Editing a nanobody against a MoaD/ThiS family protein

The target is a MoaD/ThiS family protein: MQWQVTIDDDVQKIDLPKGSTASDLVNRLKLHPDGLLVVTDEEKMRPIPLISKLPDMPIRIILVASGG

The starting nanobody, numbered sequentially along its chain: QVQLQESGGGLVQAGGSLRLSCAASGGTSSINLMGWFRQAPGKEREFVAASNWSDGDTYYADSVRGRFTISRDNAKNTVYLEMNSLKPEDTAVYYCAALARRGGLSRFSNVKLFWGQGTQVTVSS

The two are predicted to dock like this:
């Protein structure tokens, strides 16, 4: 199954088995899961916990910003 | 730039309750989501709860659903986490988090996660 995944300006298509979790996606992309957030890629972004199955829709990964 | 101020952590016995608060200042008109993560010793930081800033919809991790309640006061730019029926496995540093947009050419590439400094919650058995 293929997902469209966006990080910053980078849009990728990622193949993972049906039923894969947000953690599986993060690991596939070789990202560190600490401090990032996986959300639905829509105007009203909805969090997807790392242990939850990926919904069949575009996904966005939000990276940490250091606070001032 | 968004700044987050947490309060309300502490020591509580199992079965007890705590209320966490997080006030946002600076850049608050760009907030999309505001909520909480936690990190227990030896574990990765995990999502706990969030509230959508525009319509107030709420989202919870399965491990806290039914026990924790997130609420918001948009006039004060503040979210609250009411934690009930606390268990020792809820022991963690709780971080306030805001998903906020920064200016830029690409609408979605400028969304970043901002963190507070964390507040310790310890649940004794």
């Amino acid at each position: 199954m293929q997902w469209q995944v966006t990080i910053d300006d980078d849009v990728q298509k990622i193949d993972l088995p049906k039923g894969s979790t947000a953690s599986d996606l993060v690991n596939r992309l070789k990202l560190h899961p600490d401090g990032l957030l996986v959300v639905t890629d829509e105007e009203k972004m909805r969090p997807i916990p790392l242990i939850s199955k990926l919904p069949d829709m575009p996904i966005r990964i939000i990276l940490v910003a250091s606070g001032g | 730039q968004v700044q987050l101020q947490e309060s309300g952590g502490g020591l509580v016995q199992a079965g007890g309750s705590l209320r966490l608060s997080c006030a946002a200042s600076g850049g608050t008109s760009s907030i999309n989501l505001m909520g909480w993560f936690r990190q227990a010793p030896g574990k990765e930081r995990e999502f706990v709860a969030a509230s959508n800033w525009s319509d107030g919809d709420t989202y919870y991790a399965d491990s806290v659903r039914g026990r924790f309640t997130i609420s918001r006061d948009n006039a004060k730019n503040t979210v609250y986490l009411e934690m009930n029926s606390l268990k020792p496995e809820d022991t963690a540093v709780y971080y306030c988090a805001a998903l906020a947009r920064r200016g830029g050419l690409s609408r979605f590439s400028n969304v970043k996660l901002f963190w507070g400094q964390g507040t310790q919650v310890t649940v004794s058995s």

Every structure and every effect on binding described here is a computed prediction, not a measurement.

What does R102->K, in the binder's CDR3, do to the starting template? Computed binding stays about level, so the template is unchanged. The arginine has no stable partner, and the lysine only grazes target S66.

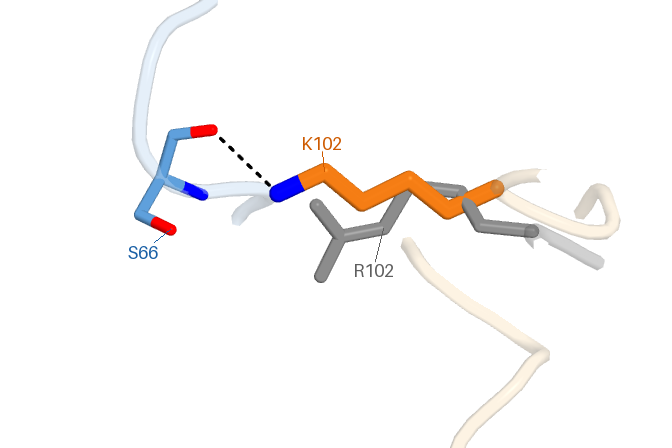
R102->K beside target S66, with the old side chain in gray, the new one in orange and target residues in blue. In every panel, a dashed line is a polar contact in that particular model; only those that persist from model to model count as bonds in the text.

What if R102->K comes together with N32->Y in CDR1 and L99->I in CDR3? Predicted affinity is higher, and all three edits enter the template. N32 only brushes target E43 and M45, whereas the tyrosine rests against M45. I99 keeps the leucine's contact with target I62 and trades M45 for L37, a hydrophobic strand residue. K102 skims target A65 and S66. This trial alone cannot divide the credit.

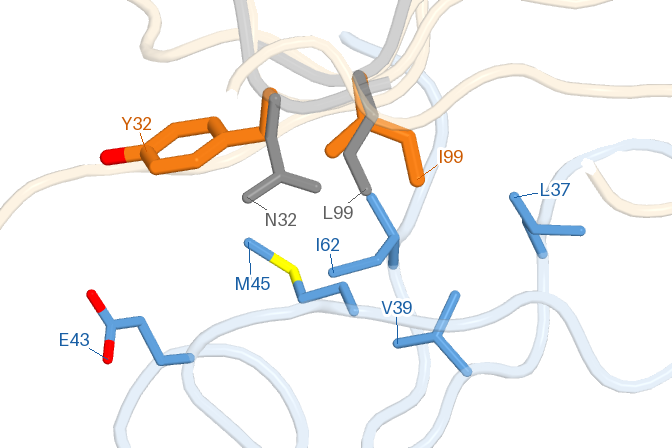
L99->I and N32->Y with target L37, V39, E43, M45 and I62.

How does L113->I in CDR3 fare? Computed binding goes down, and L113 stays. The leucine lies against target L36 and forms backbone hydrogen bonds with L63 and A65. Isoleucine keeps all this and adds target L37 and I62, so the contacts do not explain the loss.

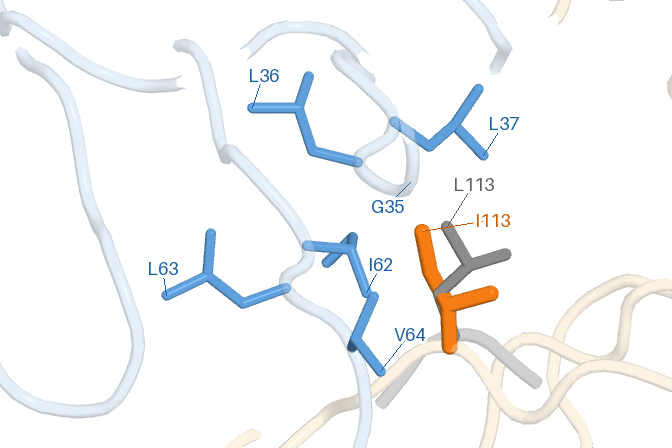
L113->I among target L36, L37, I62 and L63.

What is the effect of Y32->I in CDR1? The predicted effect is negative, so the template keeps its tyrosine. Both side chains meet target M45, although binder N52 loses contact with target K44 after the edit. An aromatic ring may suit the methionine better than a branched aliphatic group does.

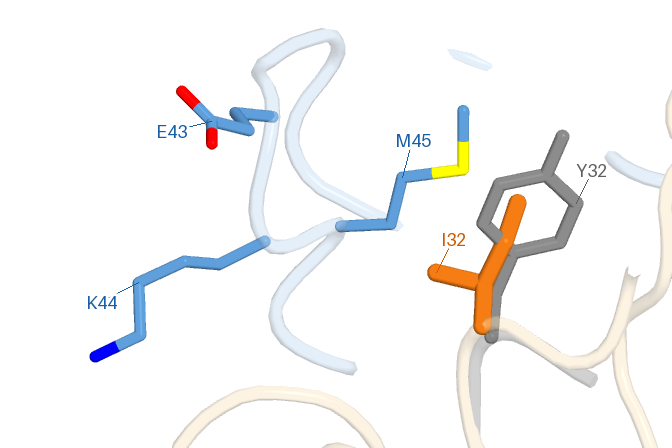
Y32->I near target E43, K44 and M45.

What happens with D55->S in CDR2? Predicted affinity is about the same, and the edit is not kept. The aspartate forms a salt bridge with target K44, while serine finds no lasting partner. Binder D57 still pairs with that lysine and binder N52 gains a hydrogen bond to its backbone, which may compensate.

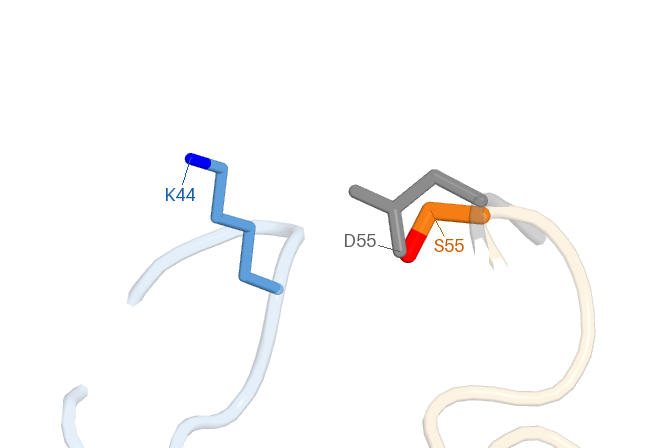
D55->S beside target K44.

How does the template respond to Y32->W and L33->I in CDR1, plus V111->G in CDR3? Computed binding falls sharply, and the edits are dropped. In the template, these positions touch target M45, P47 and I62 respectively. The variant cannot be placed reliably on the target, so its contacts are unknown and no single edit can be blamed.

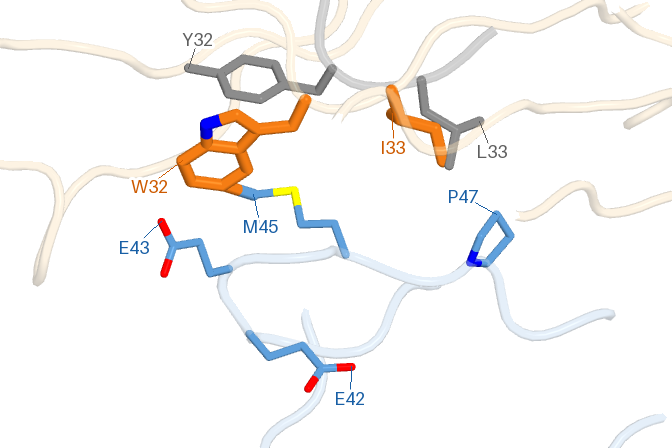
Y32->W and L33->I with target E42, E43, M45 and P47.

What about Y32->S on its own? Predicted affinity is lower, and Y32 remains. The small, polar serine hardly reaches target M45, where the tyrosine sits firmly. Taken with the isoleucine trial, this suggests that both the size and the shape of the ring matter.

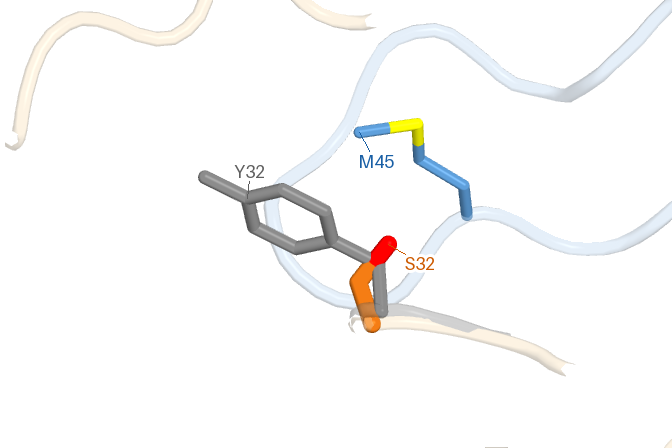
Y32->S beside target M45.

Where does F114->L, at the end of CDR3, lead? It has a negative predicted effect and is left out. Phenylalanine presses against target A65, which leucine only brushes. Binder framework residues E44 and R45 pick up contacts with target P33 and D34, but these apparently do not make up for the ring.

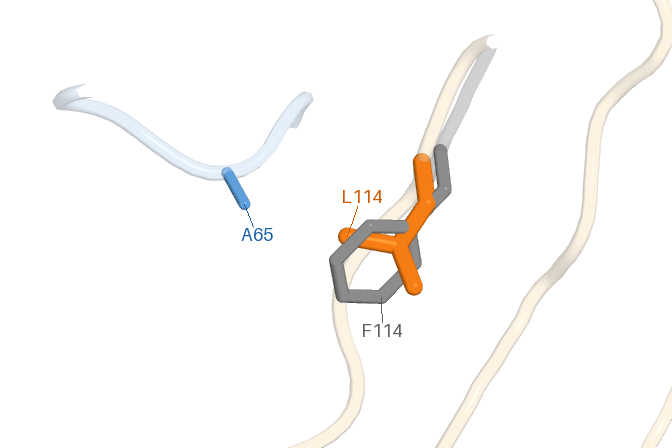
F114->L beside target A65.

What comes of I99->L, which restores the starting CDR3 residue? Predicted affinity is far lower, so I99 is retained. Leucine keeps target I62 but leaves L37 for V39 and M45. The binder shifts, with framework F37 losing target L37 and framework F47 losing target P47 and P49. In this template, isoleucine's branching close to the backbone seems to seat a much wider hydrophobic surface.

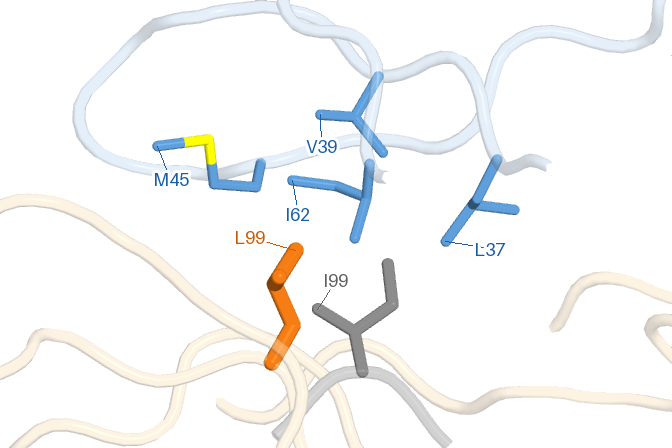
I99->L among target L37, V39, M45 and I62.

What does the charge reversal K112->E in CDR3 do? Computed binding drops, and the lysine stays. Both residues touch target A65, but the salt bridge to target D8 disappears and the binder moves. Placing a carboxylate near that aspartate probably turns attraction into repulsion.

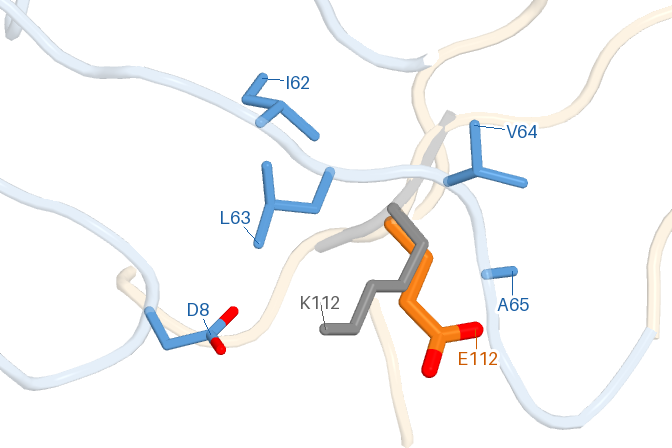
K112->E with target D8 and I62 through A65.

How does Y59->W in CDR2 turn out? Computed binding goes up, and W59 joins the template. Tyrosine lies against target R46 and P47, and tryptophan extends that contact to K44. Binder N52 also switches from leaning on K44 to hydrogen bonding with its backbone. The broader indole ring likely covers this target loop more fully.

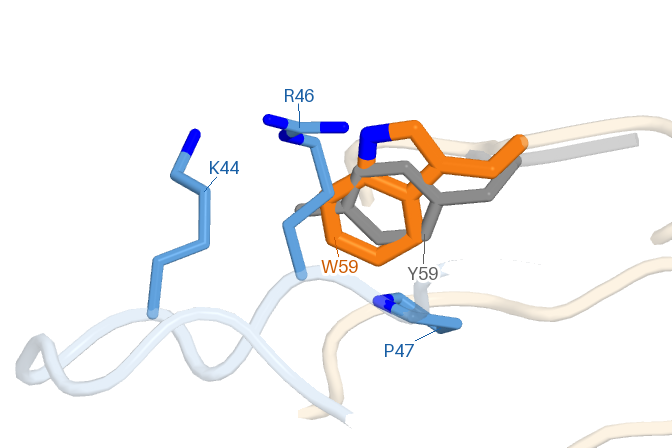
Y59->W with target K44, R46 and P47.

What follows from L113->F in CDR3? The predicted effect is negative, leaving leucine in place. Phenylalanine preserves the backbone hydrogen bonds and the contact with target L36, and it also meets L37, I62, L63 and V64. As with isoleucine, the added contacts do not account for the result. Leucine's shape may simply fit with less strain where the two backbones pair.

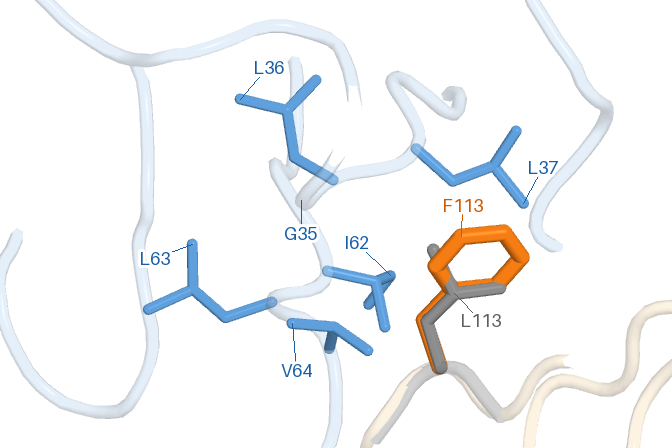
L113->F among target L36, L37, I62, L63 and V64.

What do D57->S in CDR2 and K102->S and S109->G in CDR3 do together? Computed binding is essentially unchanged, and the template stands. S57 replaces a salt bridge to target K44 with a hydrogen bond. Position 102 gives up a hydrogen bond that the template now makes to the backbone of target S66, and position 109 lets go of target D8 and D9. These polar contacts look dispensable, though opposing effects could be cancelling.

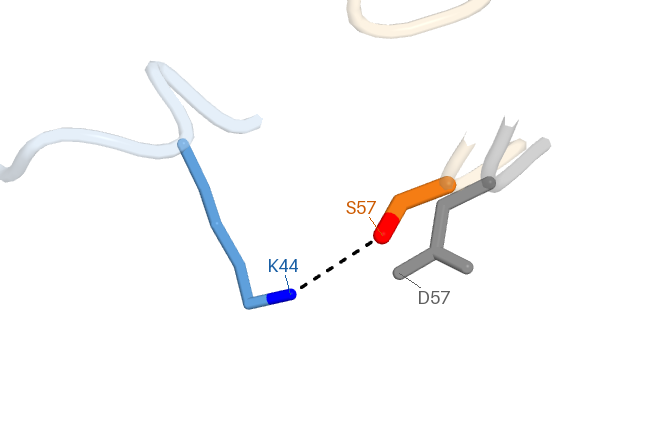
D57->S beside target K44.

What if the reversions Y32->N and W59->Y accompany L113->F? The predicted effect is strongly negative, and none is kept. N32 touches target M45 and hydrogen bonds to the backbone of E43 and M45, while Y59 loses target K44. F113 meets target I62 and V64 but lacks the backbone bonds to L63 and A65. The binder shifts, parting its I99 from target L37 and its K112 from target D8. Y59 and F113 are each disfavored in single comparisons, so both plausibly contribute, while the share of N32 is unknown.

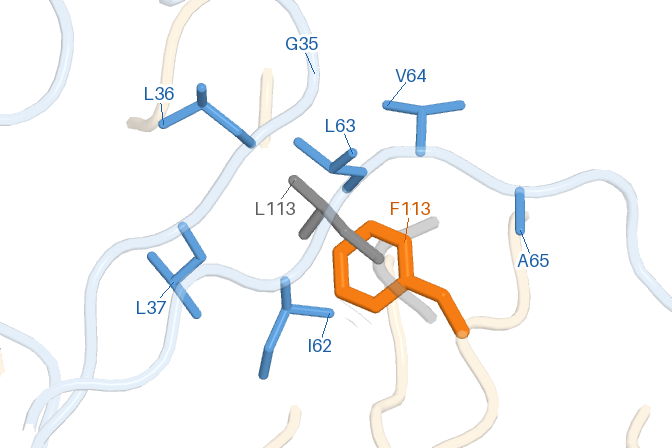
L113->F with target G35 through L37 and I62 through A65.

What is the result of F108->M in CDR3? Predicted affinity is higher, and this design becomes the template. Methionine touches target M45 and R60 just as phenylalanine does, so the contacts leave the gain unexplained. A flexible chain may settle against those long side chains more easily than a rigid ring.

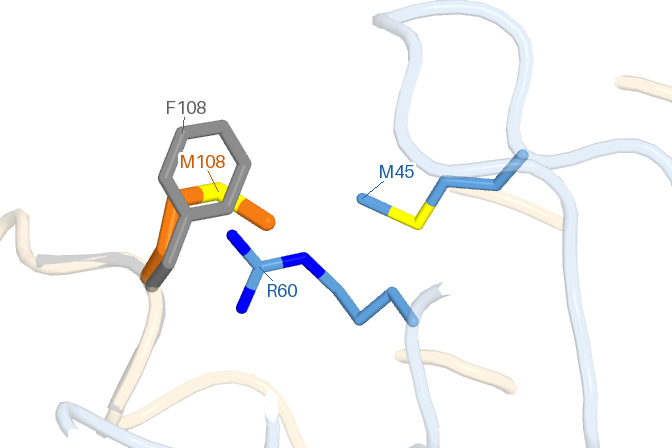
F108->M with target M45 and R60.

How does the neighboring edit S109->P perform? Computed binding goes down, so serine is kept. S109 touches target D8 and hydrogen bonds to D9, whereas proline touches both without that bond. Since glycine is tolerated here in a combined trial, proline's rigid backbone may matter more than the missing bond.

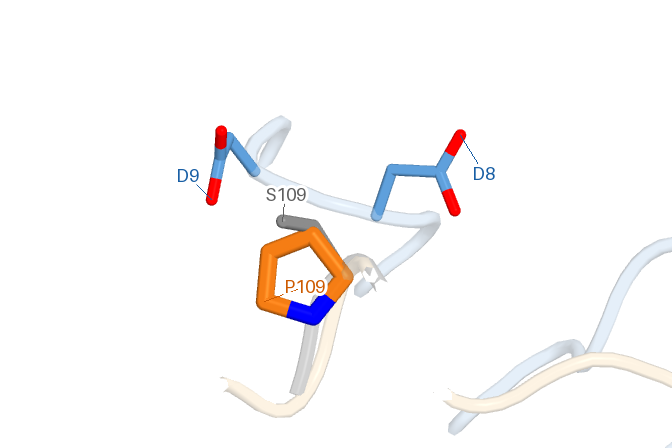
S109->P beside target D8 and D9.

The best design carries N32->Y, Y59->W, L99->I, R102->K and F108->M. Its interface is confidently modelled, and its predicted affinity is far higher than that of the start.

Its sequence is: QVQLQESGGGLVQAGGSLRLSCAASGGTSSIYLMGWFRQAPGKEREFVAASNWSDGDTWYADSVRGRFTISRDNAKNTVYLEMNSLKPEDTAVYYCAAIARKGGLSRMSNVKLFWGQGTQVTVSS

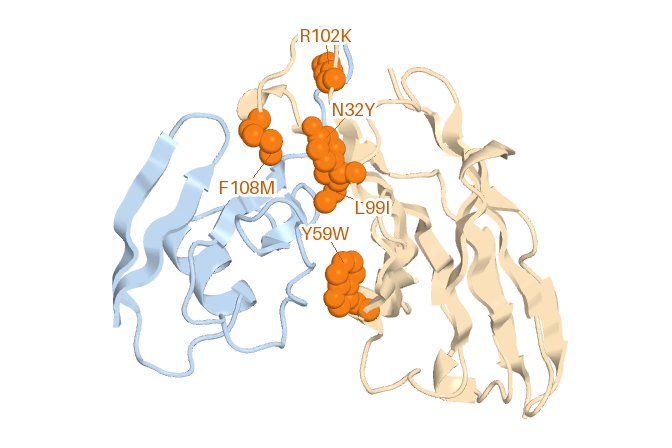
The final complex, with the target in pale blue, the binder in pale orange and side chains that differ from the start as orange spheres.

For this target, the predictions favor hydrophobic side chains of the proper shape along its strands. Isoleucine at binder position 99 meets target L37 and I62, with framework F37 and F47 extending the surface. Leucine at 113 pairs its backbone with target L63 and A65, and the ring of binder F114 covers A65. Along the target loop from K44 to P47, they favor tyrosine at binder position 32, tryptophan at 59 and methionine at 108.

Among polar contacts, they favor a positive charge at binder position 112 facing target D8, while binder D55, and perhaps D57 and K102, can vary. They disfavor serine or isoleucine at 32, leucine at 99 or 114, proline at 109, glutamate at 112, and isoleucine or phenylalanine at 113, even where the replacement touches more of the target.